# Redesigning a minibinder against a bacterial polyketide cyclase

The binder covers a patch of a bacterial polyketide cyclase where a proline-rich loop lies beside a leucine-bearing helix, with charged residues around the rim. The structures here are computer models, so every effect on binding is predicted rather than measured.

Target sequence: MSRIIRRTFVAAPADLVWELLQDFAQWHPRLSIYSGGPEADADIVVSVQSQDDETRTLTYTMPEPPFPITNDRASVQVQAFSDTTCHVEWSAEFESDPGIIHLLEDQLGDDVFKLALDRLATAAHERQAADVAAAASASA

Starting binder, 66 residues: GPLRDLEEFRREFTPEEIEEAAREFARALEEDPEEAISYFIRLFEVASFRVIRRFREVILAWPRSR

The two are predicted to dock like this:
């Protein structure tokens, strides 16, 4: 059993980030929770196992993973840090061939998971800034 | 090594082209598995899912105990 964990800081409220996570395709075009997303790749499908709004945790599997892995389970959690900031942790467990497992742990973690988290952090911050600007204009 | 530039995969490949690329990748995997796996992960950003899926099959079939 292998495990990947990556975490990033996000300059946006936890609830905003949790809302954005419902549409993976907007911040990672090669990954989608469902096949009907506007830029979803039809060959990448996730099966949501649970969604807990209280803990802001989404757990999923991939019936046909794009990577050479089996028995996968992944979770994404939004952890509030302040009223306007949070962290997002993306973790996965899986089986793979012992001969490549260390390469997969390093490469998937850095080039897929951390990259997707960084894109999410950027999108969330941009959305937060837009909301703040809109609120300021409405008050003027 | 025997691996073509990743940017070539941005265009649509025919089934025959996919099989030729998969044979190249299989040779690369045998020669330098570390480099080949790194290449495969980077392929995810550029290639169609048909190419990615075929390369995944090459990795799954690879005899790792040699």
């Amino acid at each position: 059993m292998s495990r990947i964990i990556r975490r990033t800081f996000v300059a946006a409220p936890a609830d905003l980030v949790w809302e954005l996570l419902q549409d993976f395709a907007q911040w990672h075009p090669r990954l989608s929770i469902y096949s009907g997303g506007p830029e979803a790749d039809a060959d990448i499908v996730v099966s949501v196992q649970s969604q807990d709004d209280e803990t802001r945790t989404l757990t999923y599997t991939m019936p046909e993973p794009p990577f050479p892995i089996t028995n996968d389970r992944a979770s994404v959690q939004v952890q509030a840090f302040s009223d306007t900031t949070c962290h997002v942790e993306w973790s996965a467990e899986f089986e793979s061939d012992p001969g490549i497992i260390h390469l997969l742990e390093d490469q998937l973690g850095d080039d897929v998971f951390k990259l997707a988290l960084d894109r999410l952090a950027t999108a969330a911050h941009e959305r937060q800034a837009a909301d703040v600007a809109a609120a300021a204009s409405a008050s003027a | 090594g025997p691996l073509r530039d990743l940017e070539e995969f941005r265009r649509e490949f025919t089934p025959e082209e996919i099989e030729e690329a998969a044979r190249e990748f299989a040779r690369a995997l045998e020669e330098d598995p570390e480099e080949a796996i790194s290449y495969f992960i980077r392929l995810f950003e550029v290639a169609s899912f048909r190419v990615i899926r075929r390369f995944r099959e090459v990795i799954l079939a690879w005899p790792r105990s040699r």

The binder meets this surface mainly through its third and fourth helices. Each variant is compared with the parent, the best design so far. Substitutions are always in the binder, and the residues they contact belong to the target.

## The two contact helices

The first variant changes Ile41 to Asn and Glu45 to Asp. Ile41 packs against target Gln107 and Leu108, while Glu45 only grazes Asp111 and Leu115. The pair ranks far worse, and the model cannot place the binder reliably. A polar amide probably suits the leucine surface poorly, though Asp45 may also contribute.

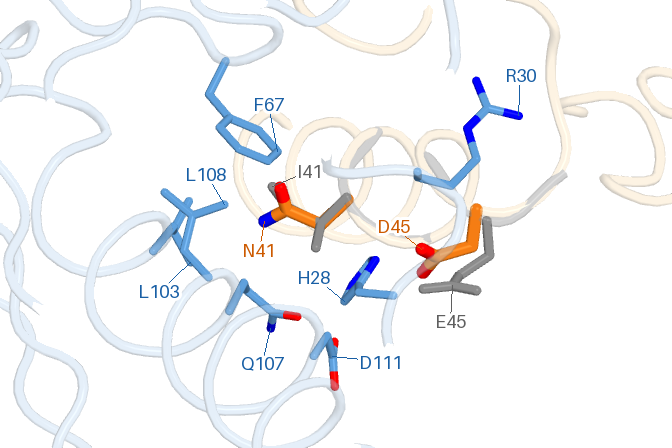
Ile41 to Asn and Glu45 to Asp, overlaid on the parent's pose near target Gln107, Leu108 and Asp111, with old side chains gray, new ones orange and target residues blue. Each close-up shows one of several predicted models, with close polar atoms joined by dashes; the text counts only contacts that most of the models share.

Next come Glu34 to Lys and Phe49 to Met. Glu34 rests on target Leu103, and Phe49 on Asp41, Asp43, Ile44 and Pro66. Predicted binding is essentially unchanged. The pose shifts, with Lys34 still on Leu103 and Met49 keeping only target Asp41. The contacts do not explain why this loss costs so little.

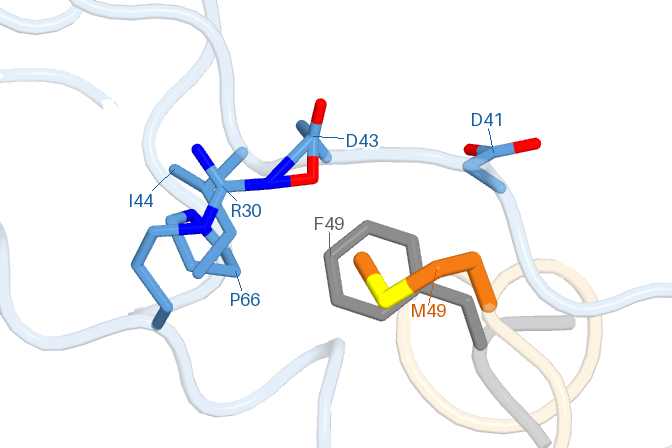
Phe49 to Met, with target Asp41, Asp43, Ile44 and Pro66.

Glu34 to Arg is paired with Arg64 to Lys, at a position that forms a salt bridge with target Asp97. The variant ranks level with the parent. Arg34 keeps Leu103 and adds a bridge to Asp106, while Lys64 touches Asp97 without bridging. The gain and loss may cancel, or both may matter little.

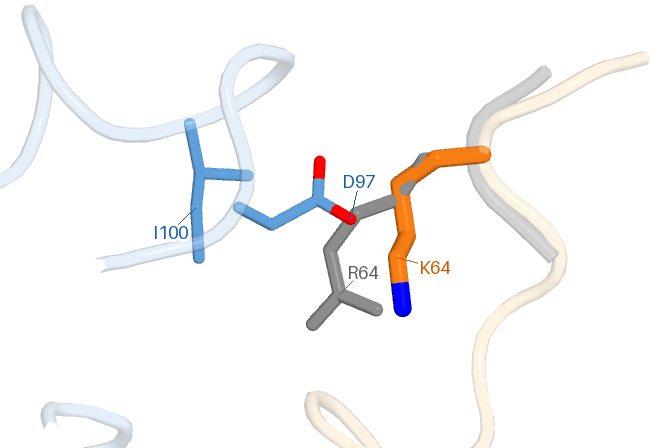
Arg64 to Lys, with target Asp97 and Ile100.

Ile41 to Val shortens the side chain on target Gln107 and Leu108, and Arg64 to Tyr removes the charge facing Asp97. Affinity is expected to stay about the same. Val41 retains its partners, Tyr64 hydrogen-bonds to the Gly99 backbone, and binder Ser38, Ile52 and Ser65 pick up contacts. The Asp97 bridge appears replaceable.

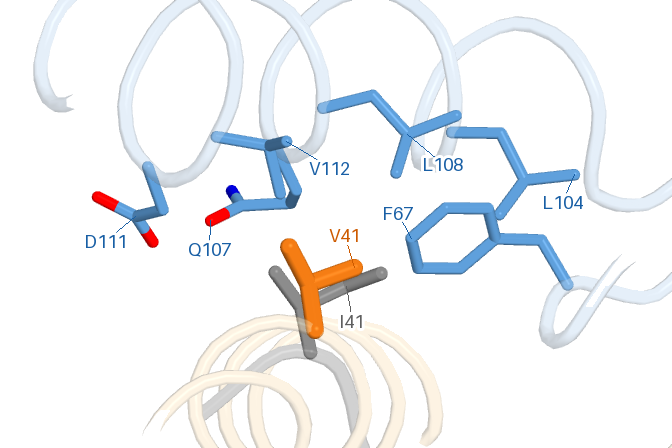
Ile41 to Val, with target Phe67, Gln107 and Leu108.

Another variant combines Glu45 to Phe, at the fringe of the site, with Arg56 to His. Arg56 hydrogen-bonds to the backbone of target Pro65 and lies along Pro66, Phe67 and Pro68. This pair is predicted to impair binding, and its pose is uncertain. Histidine may be too short to replace arginine along the loop, although the bulky Phe45 could also be responsible.

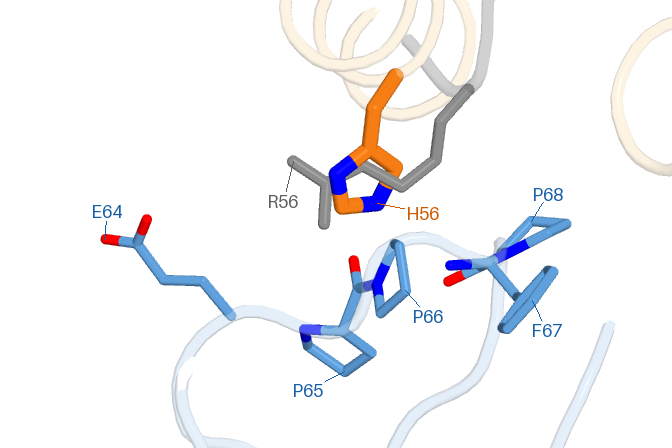
Arg56 to His, with the target loop from Glu64 to Pro68.

Arg50 to Val alters a residue with no consistent target contact, while Arg64 to Lys revisits the Asp97 bridge. The ranking hardly moves. Val50 stays clear of the target and Lys64 keeps the bridge this time, so the interface changes little. The starting design remains the parent.

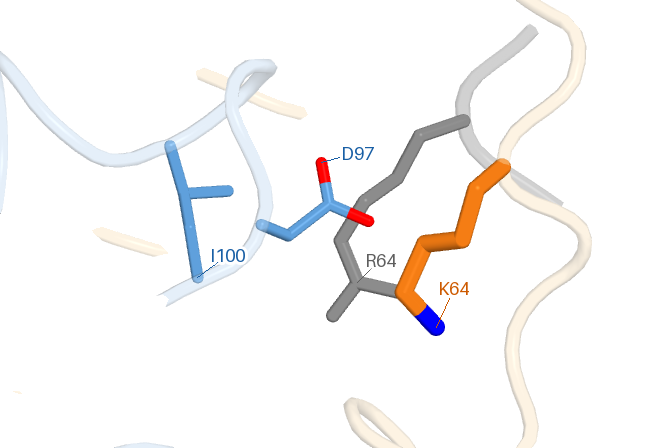
Arg64 to Lys, beside target Asp97 and Ile100.

## Around the turn between the helices

Phe44 to Pro replaces a large ring that packs against target Arg30, Ile44, Pro66 and Phe67. With it comes Pro63 to Ala, at a position with no lasting contact. The variant is predicted to bind better and becomes the parent.

The binder settles into a shifted pose, with Pro44 on target Arg30 and Tyr34, and Ala63 on Asp97. Binder Phe49 gains Glu64, Ile52 gains Pro66, and Ile59 moves from Pro68 to Ile100, while Ile37 loses Ile100 and Arg64 loses Asp97. Removing the ring may let the helices seat differently, and alanine suits a helix better than proline, but the two effects cannot be separated.

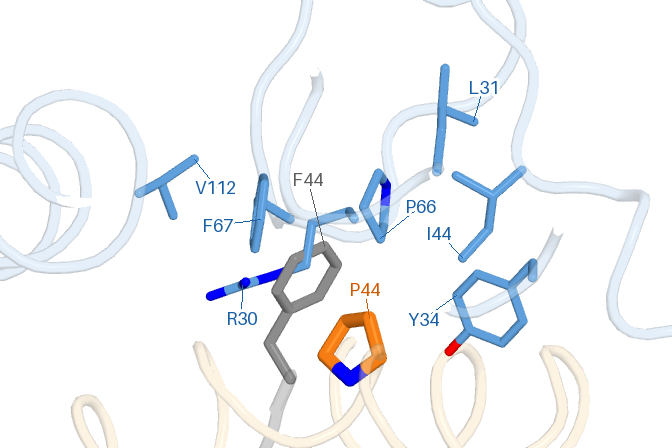
Phe44 to Pro, with target Arg30, Tyr34, Ile44, Pro66 and Phe67.

In the turn itself, Ala47 to Pro and Ser48 to Gln change one residue that brushes target Tyr34 and another that makes no stable contact. Together they are expected to reduce affinity sharply. Neither new residue engages the target. Ile59 regains Pro68, but Pro44 loses Tyr34, and both Phe49 and Arg56 lose Glu64, the latter a salt bridge. A stiffened turn may misalign the fourth helix.

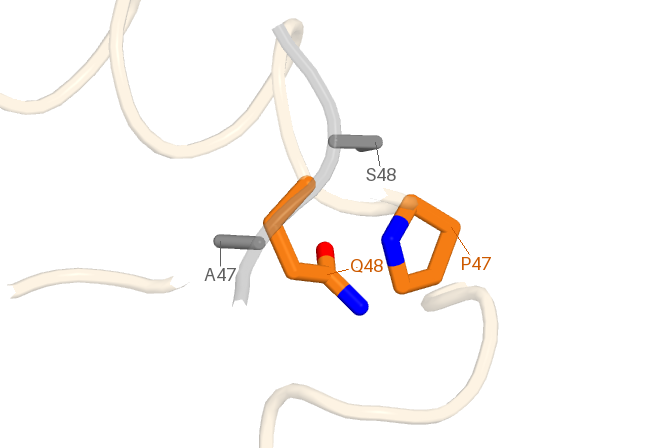
Ala47 to Pro and Ser48 to Gln, with the parent overlaid on the new pose and no target residue near enough to draw.

Glu34 to Lys and Phe49 to Met return on the current parent, where Glu34 touches target Leu103 and Phe49 covers Asp43, Ile44, Glu64 and Pro66. Now the pair ranks better, and both are carried forward. Lys34 stays on Leu103, and Pro44 loses Tyr34. Met49 trades Asp43 for Asp41 but holds Ile44, Glu64 and Pro66. Flexible methionine may fit this pose better than the earlier one, showing why a neutral pair can be worth retesting.

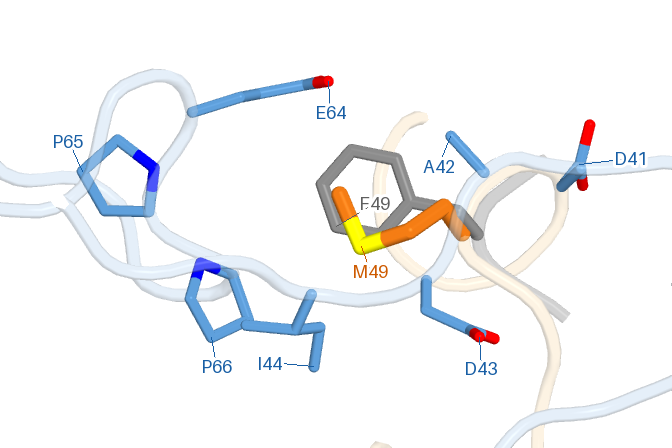
Phe49 to Met, with target Asp41, Ile44, Glu64 and Pro66.

## Facing the target's helix

Ile41, now against target Phe67 and Leu108, changes to Lys. Arg56, which bridges to Glu64 and lines the proline-rich loop, changes to Asp. The variant is predicted to bind far worse, and no dependable pose emerges. Either substitution could account for this, since one puts a charge on a hydrophobic patch and the other sets an acid near Glu64.

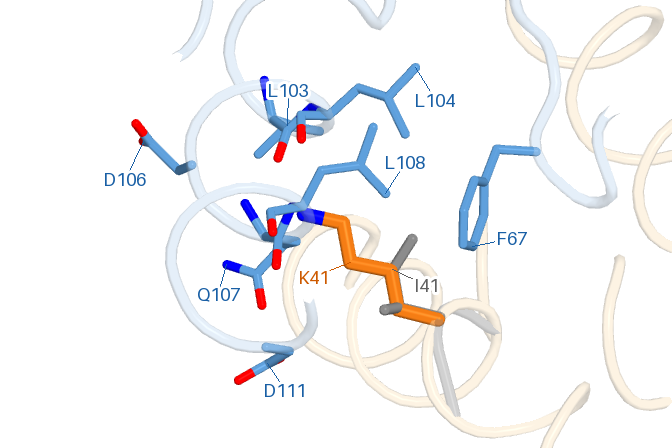
Ile41 to Lys, overlaid on the parent's pose near target Phe67, Leu108 and Asp111.

Ile41 to Asp puts the opposite charge at the same Phe67 and Leu108 contact, alongside Arg42 to Trp, which has no regular target partner. This ranks far below the parent. Asp41 of the binder forms a salt bridge and a backbone hydrogen bond with Arg30, and a hydrogen bond with Gln107, while Trp42 finds no partner. However, the new acid leaves the hydrophobic patch and approaches the like charge of Asp111, which probably outweighs its new bonds and the packing gained elsewhere.

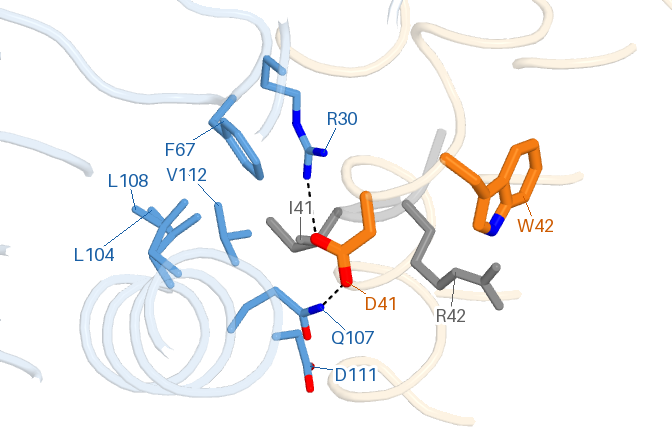
Ile41 to Asp and Arg42 to Trp, with target Arg30, Gln107, Leu108 and Asp111.

Ser38 to Leu enlarges a residue that skims target Gln107 and Asp111, and Glu45 to Lys reverses a charge resting on Arg30. The combination is expected to reduce affinity. Leu38 packs on Gln107 and Asp111, Arg42 gains a bridge to Asp111, and Lys45 only brushes Arg30, Ser35 and Ala40. Lysine may be repelled by Arg30, or leucine may shield Asp111 from water.

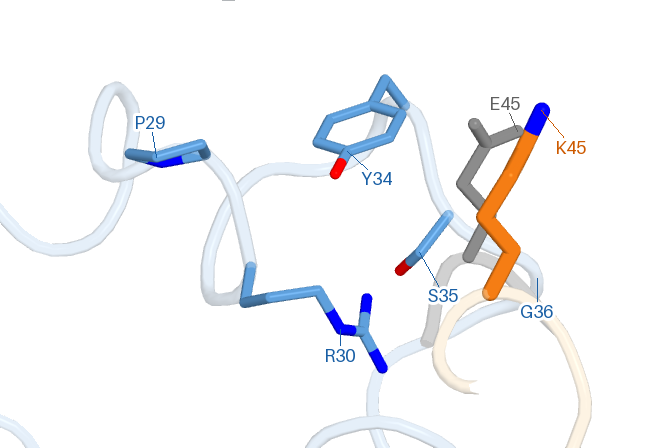
Glu45 to Lys, with target Arg30, Tyr34 and Ser35.

Ile41 to Val, on target Phe67 and Leu108, is tried with Trp62 to Tyr, on Ile100. The pair is predicted to improve binding and joins the parent. Val41 keeps its partners and adds Gln107, Asp111 and Val112, while Tyr62 stays on Ile100. Binder Ile37 also reaches Leu104, and Arg42 reaches Asp111. The smaller side chains may allow closer seating, though neither can be credited alone.

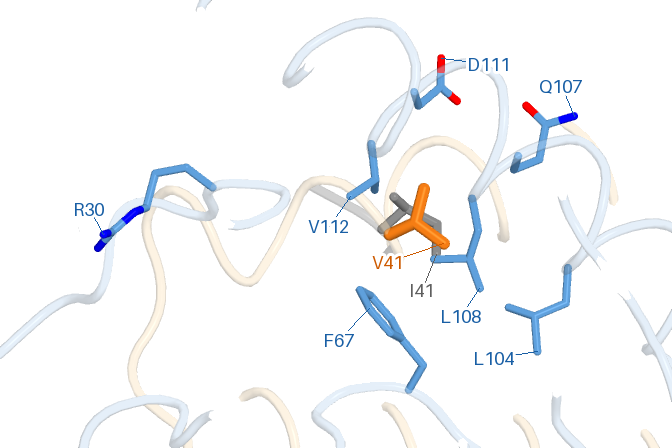
Ile41 to Val, with target Phe67, Gln107, Leu108, Asp111 and Val112.

## The rim of the site

Glu45 to Gln neutralizes a residue in light contact with target Ile33 and Leu115, and Arg66 to Gln changes the binder's free end. This variant ranks better and is adopted. Gln45 grazes Arg30, Asp111, Leu115 and Arg119, Gln66 grazes Gly99, and binder Pro33 now packs on Leu103. A neutral amide may suit the mixed charges around position 45, but such faint contacts leave the reason unsettled.

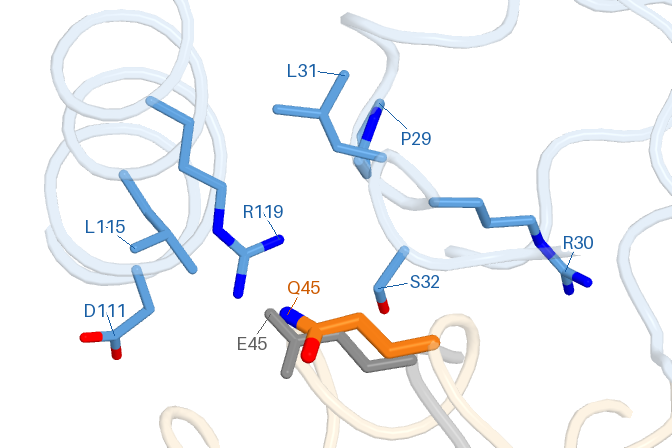
Glu45 to Gln, with target Arg30, Asp111, Leu115 and Arg119.

Ser38 to Glu replaces a residue that now touches target Gln107 and hydrogen-bonds to Asp111. Arg53 to Trp removes a salt bridge to Glu64. The pair is predicted to impair binding severely, leaving the binder's placement in doubt. Repulsion from Asp111 and the lost bridge are both plausible causes.

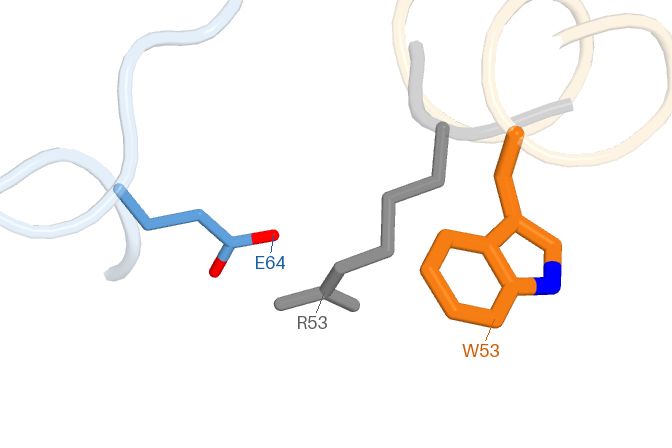
Arg53 to Trp, overlaid on the parent's pose beside target Glu64.

Glu12 to Ala changes a residue outside the interface, and Leu60 to Ala trims one that packs on target Pro68. The variant is predicted to bind worse. Neither alanine holds a target contact, so lost packing on Pro68 is the likelier cause.

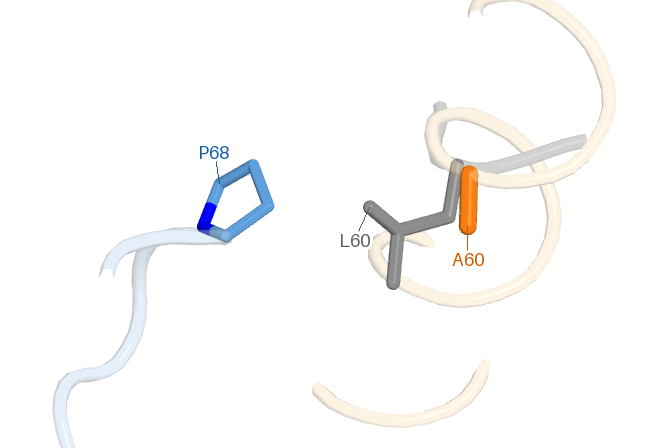
Leu60 to Ala, with target Pro68.

## What this surface asks of a binder

The best design is the parent that gained Gln45 and Gln66. It also carries Lys34, Val41, Pro44, Met49, Tyr62 and Ala63. It ranks far better than the start, with a confidently modeled interface.

Final binder: GPLRDLEEFRREFTPEEIEEAAREFARALEEDPKEAISYFVRLPQVASMRVIRRFREVILAYARSQ

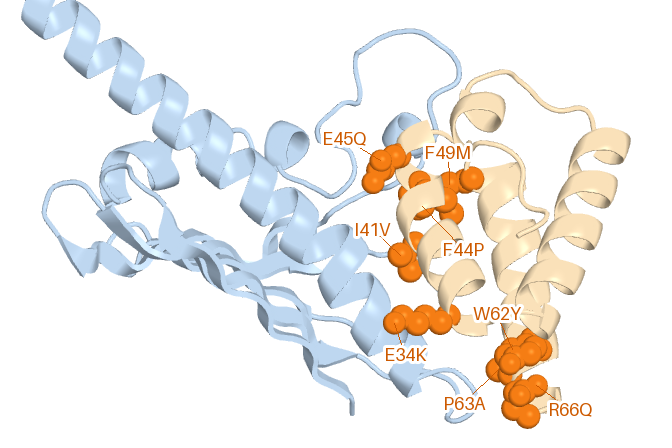
The final complex, with the target pale blue, the binder pale orange and side chains that differ from the start as orange spheres.

The predictions favor a hydrophobic center. Binder position 41 suits a branched nonpolar residue, valine or isoleucine, against target Phe67 and Leu108, with Ile37 on Leu103 and Leu104. Binder Phe40, Pro44, Met49, Ile52 and Leu60 cover the proline-rich loop, while Ile59, Tyr62 and Ala63 surround target Ile100.

Among polar contacts, the models favor keeping Arg53 and Arg56 opposite target Glu64, with Arg56 also reaching the loop backbone. A small hydrogen-bond donor at position 38 suits Asp111, and neutral glutamine fits position 45. Positions 34, 50 and 64 appear tolerant.

The predictions argue against polar or charged residues at 41, larger ones at 38, replacing Arg53 or Arg56, trimming Leu60, and proline at 47. Because the substitutions come in pairs, these preferences remain inferences, firmest at position 41, where several variants agree.